User: The target is an archaeal ferrous iron transporter FeoA-like domain-containing protein, and the binder is an antibody Fv.

Target sequence: MRAMEKKLSEMNFDEEGTVKQIEEEFRKQIAGMGIRVGKKVRMATKQPIKGPVVVEVDKAVTSLGLGVAEKIVVEVG

Starting design: VH: QVQLVQSGAEVKKPGSSVKVSCKASGYTFNSYLLSWVRQAPGQGLEWIGGILPRYDATNYNAKFQGRVTITVDKSTTTAYMELSSLRSEDTAVYFCARTVPDESGGYGVVWGQGTTVTVSS VL: DIQMTQSPSSLSASVGDRVTITCKASQSILSDLAWYQQKPGKAPKFLIYAASTLASGVPDRFSGSGSGTDFTLTISSLQPEDFATYFCQQLLIVPKTFGQGTKLEIK

Predicted complex (target, then binder):
């Protein structure tokens, strides 16, 4: 499978990816939630339009606002 | 139609535990986050934590870490929140709330009616 | 934690008035903000998400605006059923903190 990059907000339900990039402004807050470059994340819910997404990282779930989810690049595949 | 019905009011002694239930109906299953929020008398709302039933995966407000356990019984579509080592400042109305997409797939939230927990000597 | 501060704490207004309530975040939350209405003895009612998107079934006299740290809820023509306490909530990151509330009283 070819690796591809997408925004975390664009992940399909149950898709898994590896965090590649987080915009600098949000990096500290997102790291406090266990999301850092190199971490595997899974889209844990079906994404509502304009609503927060829920992701699984390290066997925990966290809810991210769509605006932050759009600032995280993941590699899938 | 999603509806959340919570268990009845509780009166508890300090140091004891309480377990509040939240039964969901009209539920299209385990794919949406269920959260617990409380409101002390005359005060604002405080997020306690949430659970995603599909994975039995939880997240808690650090303020409550170690005292709260959120669980789900998938066969009865019921969520539970147990708070231990109760103190008088835990007196509050406890609400469950859940994400419910609207018919356009947009974000929606439905709340339970609330459960009053009173902690007194 | 992101702190959410509402103003005013309370206000009185007449039916037909235009009412504005503000909510300020201690750091940018982009547009990841919800508004709720709560009447005494009741659960909160979901009004607005994504700062400006009306929830299903909410009357269009309600509107929201803002991004970053400064947000506004507006009721364009106040109705008797609008007396309530209004809360904002940031949805950017956990814990999903709420503002302290704004009590709206109808004269």
């Amino acid at each position: 499978m070819r690796a591809m990059e997408k925004k975390l907000s664009e992940m399909n339900f149950d898709e898994e990816g590896t965090v590649k990039q987080i915009e600098e402004e949000f990096r500290k807050q997102i790291a406090g939630m266990g999301i850092r470059v190199g971490k595997k994340v899974r889209m844990a819910t079906k994404q509502p339009i304009k609503g927060p997404v829920v992701v699984e990282v390290d066997k925990a779930v966290t809810s991210l606002g769509l605006g932050v989810a759009e600032k995280i690049v993941v590699e899938v595949g | 139609q999603v509806q959340l019905v919570q268990s009845g009011a509780e009166v508890k002694k300090p140091g004891s535990s309480v377990k509040v239930s939240c039964k969901a109906s009209g539920y299209t299953f385990n794919s949406y986050l269920l959260s617990w929020v409380r409101q002390a008398p005359g005060q604002g709302l405080e997020w306690i934590g949430g659970i995603l039933p599909r994975y039995d995966a939880t997240n808690y407000n650090a303020k409550f870490q170690g005292r709260v356990t959120i669980t789900v019984d998938k066969s009865t579509t019921t969520a539970y929140m147990e708070l231990s080592s109760l103190r008088s400042e835990d007196t509050a109305v406890y609400f469950c709330a859940r994400t419910v997409p609207d018919e356009s797939g947009g974000y929606g939230v439905v709340w339970g009616q609330g459960t009053t927990v009173t902690v007194s000597s | 934690d992101i702190q959410m501060t509402q103003s005013p704490s309370s206000l009185s207004a007449s039916v037909g008035d235009r009412v504005t309530i503000t909510c300020k975040a201690s750091q940018s939350i982009l547009s990841d903000l919800a508004w709720y209405q709560q009447k005494p003895g009741k659960a909160p009612k979901f009004l607005i998400y994504a700062a400006s998107t009306l929830a299903s079934g909410v009357p269009d006299r309600f509107s929201g605006s803002g991004s970053g740290t400064d947000f506004t809820l507006t009721i364009s023509s106040l109705q008797p059923e609008d007396f309530a306490t209004y809360f904002c909530q940031q949805l950017l990151i956990v814990p999903k903190t709420f503002g302290q509330g704004t009590k709206l009283e109808i004269k």

How does this design sit on the target?

Model: The heavy-chain CDR-H2 loop covers target F13, A44, T45 and V61, while CDR-H3 lies along the target loop from P48 to P52. Light-chain CDR-L1 and CDR-L3 hydrogen-bond to the target backbone from G65 to G67 and meet its helical residues F26, Q29, M33 and V68. Numbering is sequential along each chain and follows no antibody scheme. All structures here, and all verdicts on whether binding rises, falls or holds, are computed rather than measured.

User: What does the first step, heavy-chain P101V, do?

Model: P101 sits in CDR-H3 with no lasting target contact. The substitution is predicted to be tolerated. Valine reaches target K46 and P48, but heavy-chain L33 loses target V54, so gains and losses may cancel. The starting design remains the incumbent, the best so far, on which the next step builds.

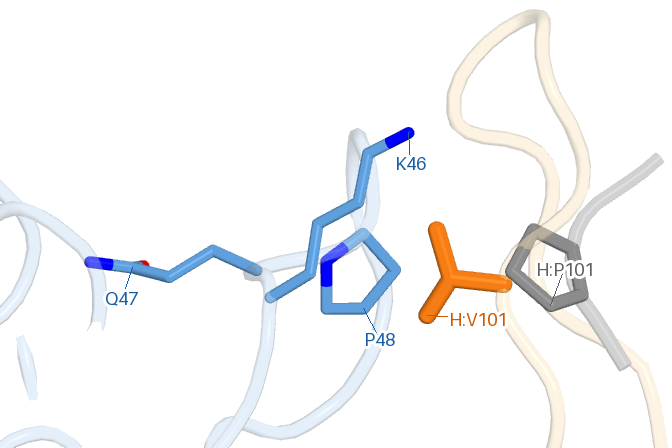
Heavy-chain P101V, with the old side chain gray, the new one orange, and target K46, Q47 and P48 blue. Each close-up shows one of several predicted models, with close polar atoms joined by dashes; the text follows the consensus of the predictions, so the two can differ.

User: What about heavy-chain L33Q?

Model: L33, in CDR-H1, rests against V54 on a target strand. This variant is expected to be a far weaker binder and is dropped. It cannot be placed reliably on the target, possibly because a polar amide suits that hydrophobic spot poorly.

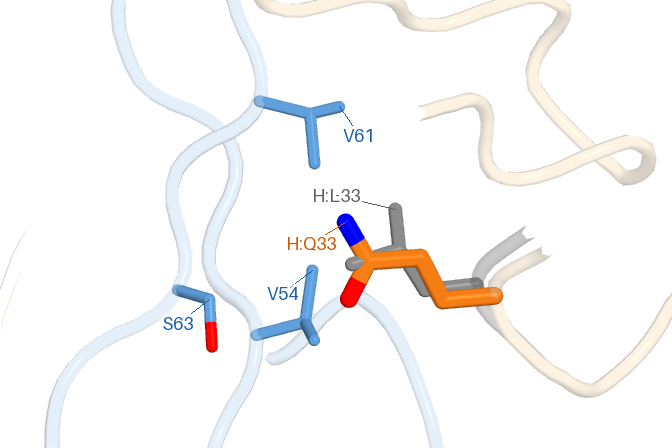
Heavy-chain L33Q beside target V54, V61 and S63.

User: And heavy-chain T99F?

Model: T99 belongs to CDR-H3 and has no consistent target contact. Phenylalanine underperforms in silico, so threonine stays. No dependable bound structure emerges to explain this, though a large ring might disturb the loop's shape.

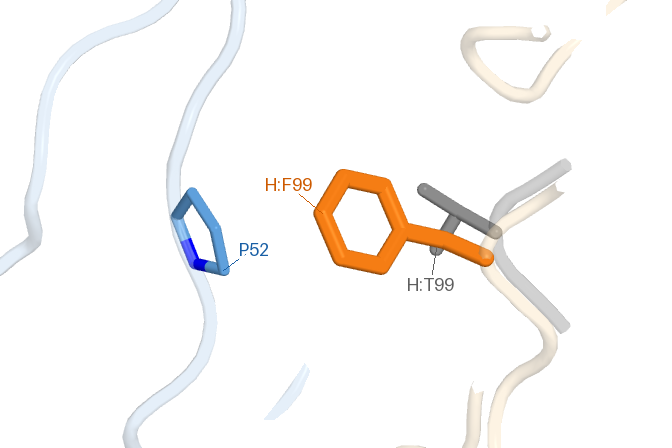
Heavy-chain T99F near target P52.

User: How does heavy-chain Y55L fare?

Model: Y55, in CDR-H2, hydrogen-bonds to target D14 and leans on A44. The substitution is predicted to be advantageous and enters the incumbent. Leucine lies against target E56 instead, and neighbouring heavy-chain R54 gains a hydrogen bond to the target A44 backbone, although heavy-chain N59 stops packing against target V61. The smaller side chain may let the loop settle more favorably.

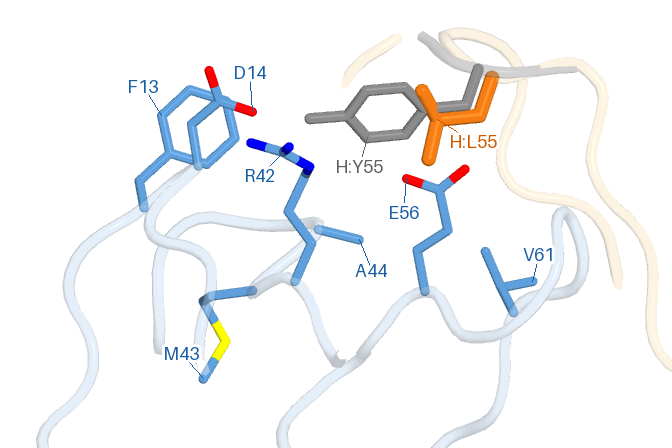
Heavy-chain Y55L among target D14, A44 and E56.

User: What happens with heavy-chain N59F?

Model: In the incumbent, N59 of CDR-H2 hydrogen-bonds to target T62 and the V61 backbone. The variant is inferior by the score and is set aside. Phenylalanine touches both residues but cannot form those bonds, and heavy-chain L52 shifts from target V61 to V54. Packing appears to be a poor replacement for the amide's bonds.

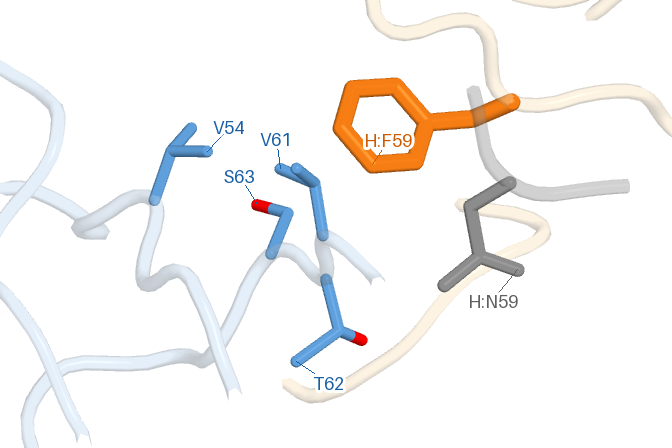
Heavy-chain N59F with target V54, V61 and T62.

User: And heavy-chain A57N, in the same loop?

Model: A57 nestles against target A60 and V61. Asparagine is predicted to be harmful, so alanine stays. The new side chain keeps target V61 and hydrogen-bonds to E56, but heavy-chain N59 loses its bond to target T62. The added bond may come at the expense of the surrounding fit.

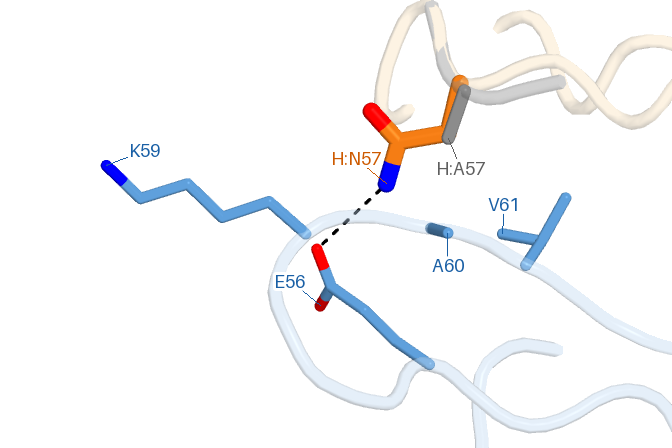
Heavy-chain A57N beside target E56, A60 and V61.

User: What does heavy-chain N59W do?

Model: It removes the amide that bonds to target V61 and T62. This is predicted to be severely damaging, and the incumbent stands. No trustworthy binding arrangement is found; the lost bonds and the bulk of tryptophan probably both contribute.

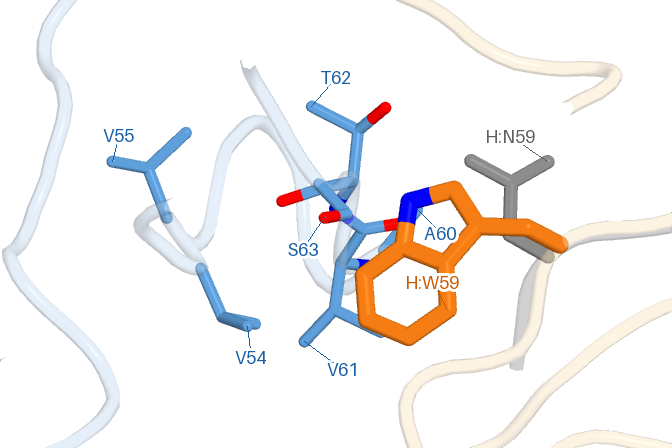
Heavy-chain N59W laid onto the earlier design's pose, near target V61, T62 and S63.

User: How about light-chain L92H?

Model: L92, in CDR-L3, touches target F26 and V68 and forms a backbone-to-backbone hydrogen bond with G65. Histidine is predicted to be harmless, but without a clear gain it is not kept. It preserves those contacts and adds a bond to target Q29, while light-chain K96 loses one to the target S63 backbone, plausibly an even trade.

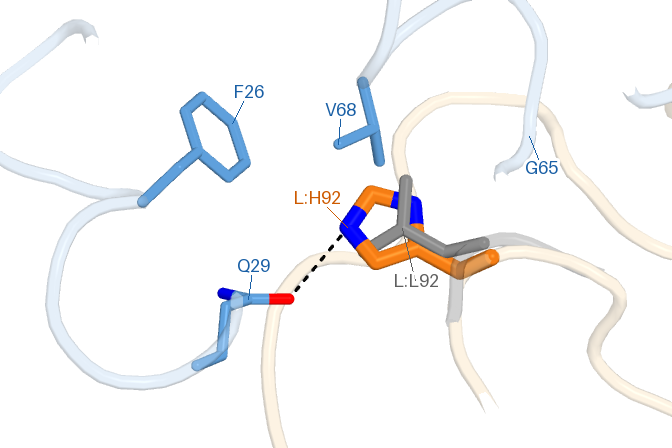
Light-chain L92H with target F26, Q29, G65 and V68.

User: And heavy-chain Y107H?

Model: Y107, in CDR-H3, lies across target P48, G51 and P52. The variant underperforms by a wide margin in silico and is discarded. Histidine holds no persistent target contact, which suggests that this proline and glycine surface needs the broader, more hydrophobic tyrosine ring.

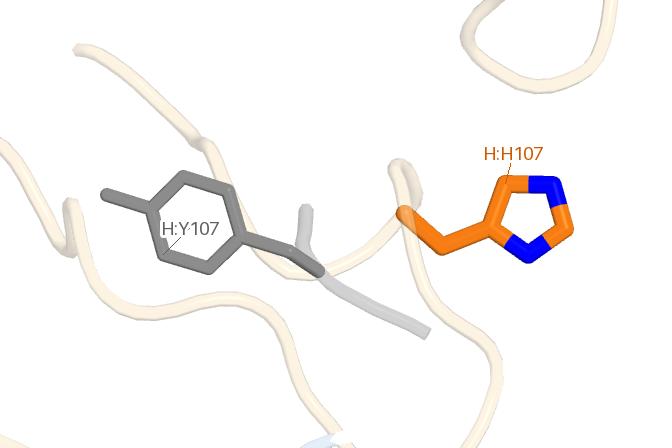
Heavy-chain Y107H, with the old binder laid onto the new pose and no target residue close enough to draw.

User: What comes of heavy-chain T58F?

Model: T58, in CDR-H2, only grazes target A60 and V61. The variant is expected to be a weaker binder, so threonine remains. The ring adds no real contact, while bonds from heavy-chain N59 to target T62 and from light-chain K96 to the target S63 backbone disappear. Its bulk may shift how the Fv sits.

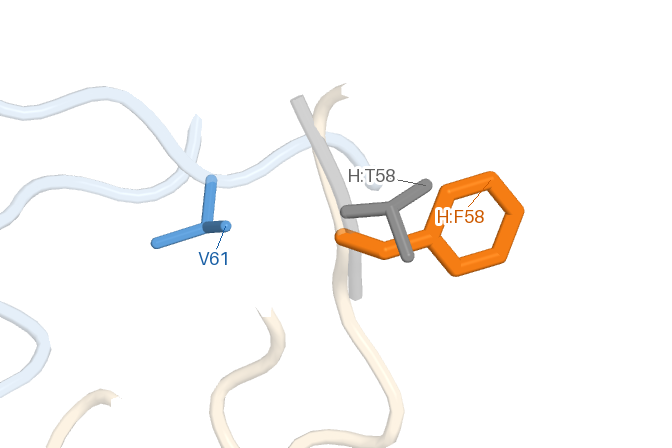
Heavy-chain T58F near target V61.

User: What about light-chain D32F?

Model: D32, in CDR-L1, sits against target G65 and hydrogen-bonds to the backbone of L66 and G67. Phenylalanine is far inferior by the score and is rejected. The bound arrangement becomes uncertain. Aspartate probably caps exposed backbone NH groups at the start of the target helix, which a hydrocarbon ring cannot do.

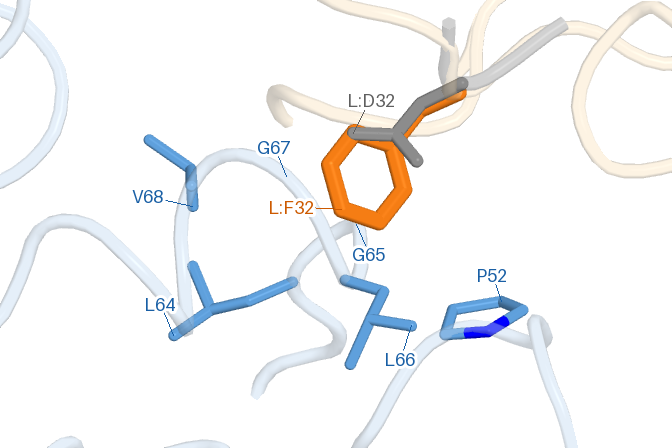
Light-chain D32F laid onto the earlier design's pose, beside target G65, L66 and G67.

User: And heavy-chain N59K?

Model: N59 still supplies its bonds to target V61 and T62. Lysine is predicted to be damaging and is not adopted. It merely brushes those residues, and a new bond from light-chain T53 to target K50 does not compensate. Since a long polar side chain also falls short, asparagine's particular geometry seems to matter.

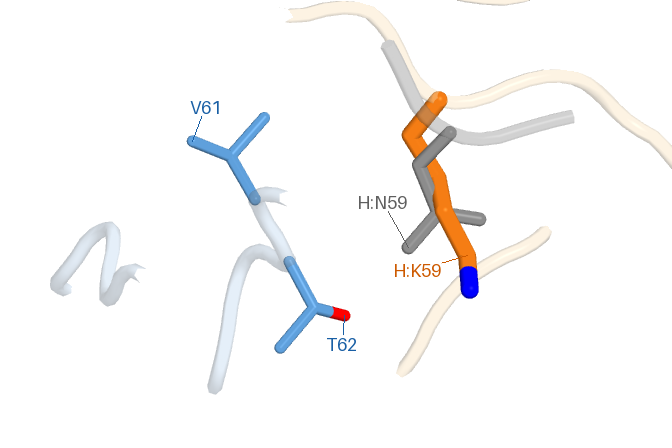
Heavy-chain N59K beside target V61 and T62.

User: How does light-chain I93H fare?

Model: I93, in CDR-L3, contacts Q29 and M33 on a target helix. The substitution is predicted to be very harmful, leaving the incumbent unchanged. There is no reliable complex to inspect, but a polar ring may match the target methionine less well than an aliphatic branch does.

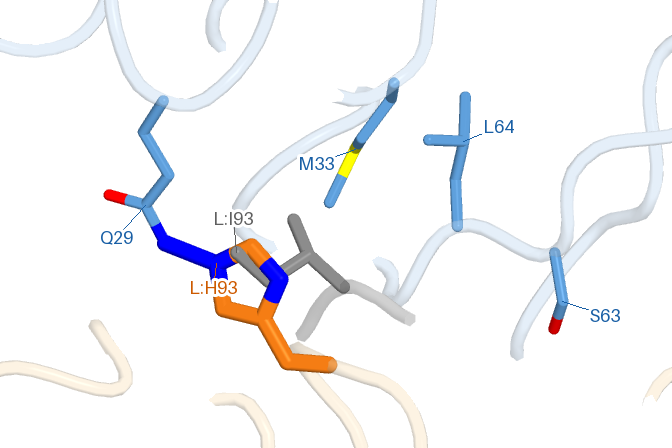
Light-chain I93H with target Q29, M33, S63 and L64.

User: What does heavy-chain L55W do?

Model: The leucine introduced earlier rests on target E56. With tryptophan, the design is expected to be a much weaker binder, so leucine stays. The ring spreads over target R42, A44 and E56, yet heavy-chain L52 loses target T45, and heavy-chain R54 and G105 lose their bonds to the target backbone. Extra bulk here seems to pry other contacts apart.

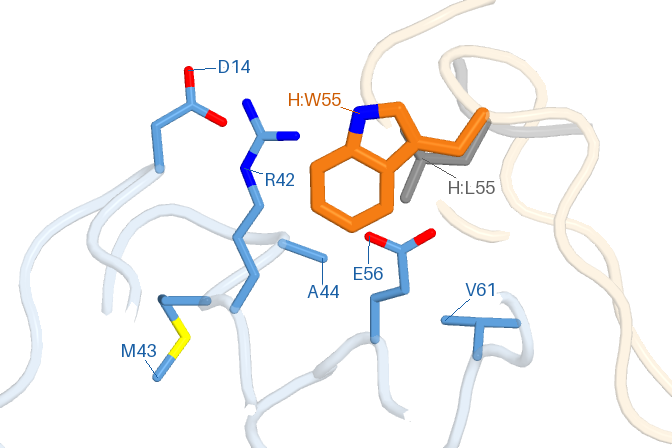
Heavy-chain L55W among target R42, A44 and E56.

User: And heavy-chain G106N?

Model: G106, in CDR-H3, makes only glancing contact with target P48 and I49. The variant outperforms the incumbent in silico and replaces it. Asparagine itself just skims target I49, but heavy-chain Y107 gains a backbone-to-backbone bond with that residue, and light-chain T53 engages target K50. Light-chain L91 loses target P52. The benefit looks indirect, perhaps because replacing a flexible glycine steadies the loop.

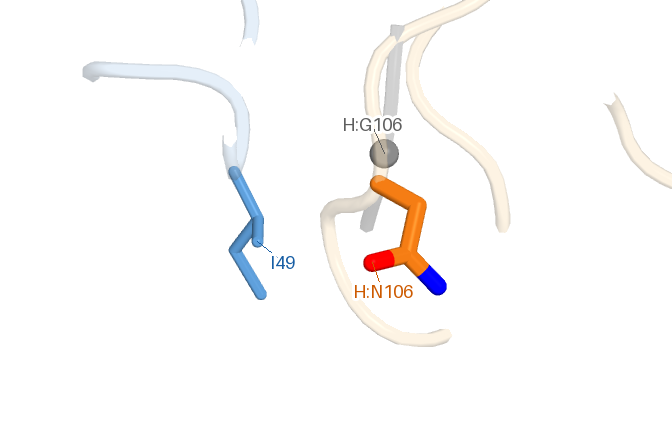
Heavy-chain G106N near target I49.

User: What happens with heavy-chain Y107Q?

Model: Y107 now has that backbone bond to target I49, besides covering P48, G51 and P52. Glutamine is predicted to be highly damaging and is not retained. It reaches target P48 and G51 but loses P52 and the I49 bond, and light-chain A50 and T53 release target K50. As with histidine, the likely deficit is tyrosine's broad face.

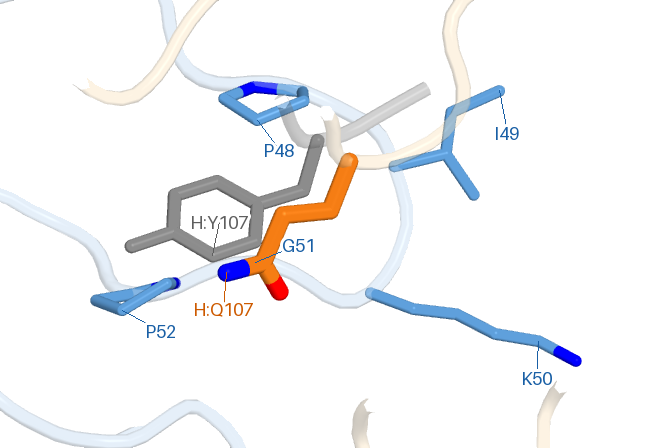
Heavy-chain Y107Q along target residues P48 to P52.

User: How about light-chain L30F?

Model: L30, in CDR-L1, touches target F26, G67 and K71 in the incumbent. Phenylalanine is superior by the score and is carried forward. It meets the same residues, while light-chain L92 gains contact with target G67. A larger, flat side chain may fill this space between helices better, particularly beside an aromatic partner.

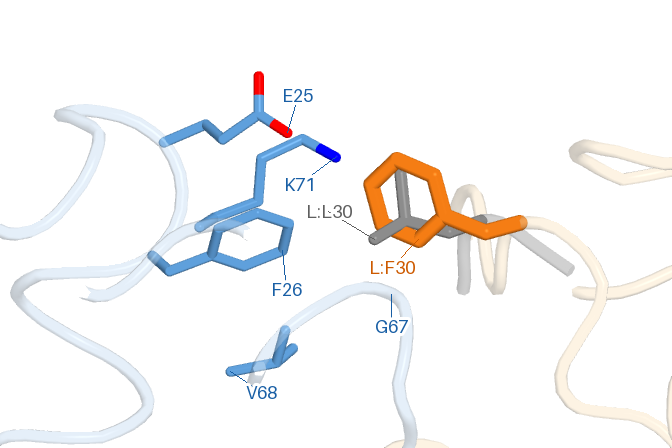
Light-chain L30F with target F26, G67 and K71.

User: And heavy-chain R54V?

Model: R54, in CDR-H2, lies against target F13 and hydrogen-bonds to the A44 backbone. Valine is predicted to be harmful, so arginine stays. The new residue finds no stable partner, and heavy-chain Y107 loses its bond to target I49. Valine presumably lacks the reach, and its side chain cannot donate a hydrogen bond.

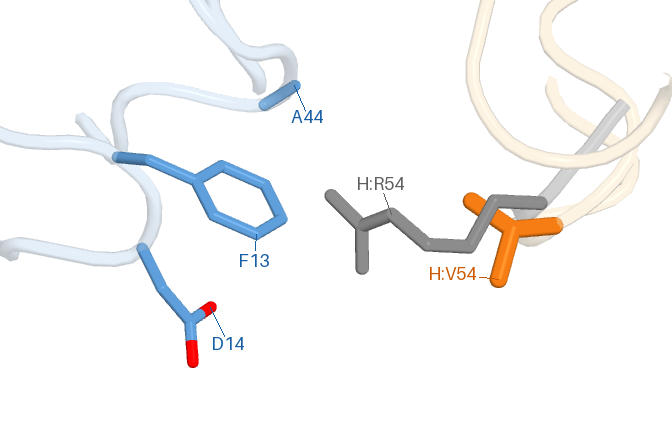
Heavy-chain R54V near target F13, D14 and A44.

User: Which design is best overall?

Model: It carries heavy-chain Y55L and G106N with light-chain L30F. It is expected to be a much stronger binder than the starting design, and its interface is modelled with confidence.

Final design: VH: QVQLVQSGAEVKKPGSSVKVSCKASGYTFNSYLLSWVRQAPGQGLEWIGGILPRLDATNYNAKFQGRVTITVDKSTTTAYMELSSLRSEDTAVYFCARTVPDESGNYGVVWGQGTTVTVSS VL: DIQMTQSPSSLSASVGDRVTITCKASQSIFSDLAWYQQKPGKAPKFLIYAASTLASGVPDRFSGSGSGTDFTLTISSLQPEDFATYFCQQLLIVPKTFGQGTKLEIK

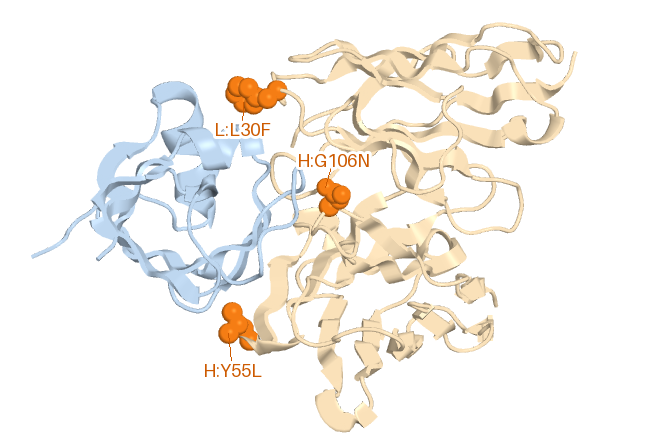
The whole final complex, with the target pale blue, the binder pale orange, and side chains that differ from the start as orange spheres.

User: What does this target want from a binder?

Model: The predictions favor polar side chains matched to its exposed backbone: light-chain D32 at target L66 and G67, heavy-chain N59 at target V61, and the long heavy-chain R54 at target A44.

Around these, they favor well-fitted hydrophobic packing. Aromatic rings suit heavy-chain Y107 over the target's P48 to P52 loop and light-chain F30 beside target F26. Aliphatic side chains suit heavy-chain L33 at target V54 and light-chain I93 at target M33. On the heavy chain, they also prefer a medium-sized leucine at 55, a small alanine at 57, and asparagine over glycine at 106, probably for loop shape. Light-chain 92, which bonds through its backbone, accepts either leucine or histidine.

They argue against bulky rings at heavy-chain 55, 58, 59 and 99 or light-chain 32, and against more polar replacements at heavy-chain 33 and 107 or light-chain 93. They also discourage gaining a local contact at the cost of established hydrogen bonds to the target backbone.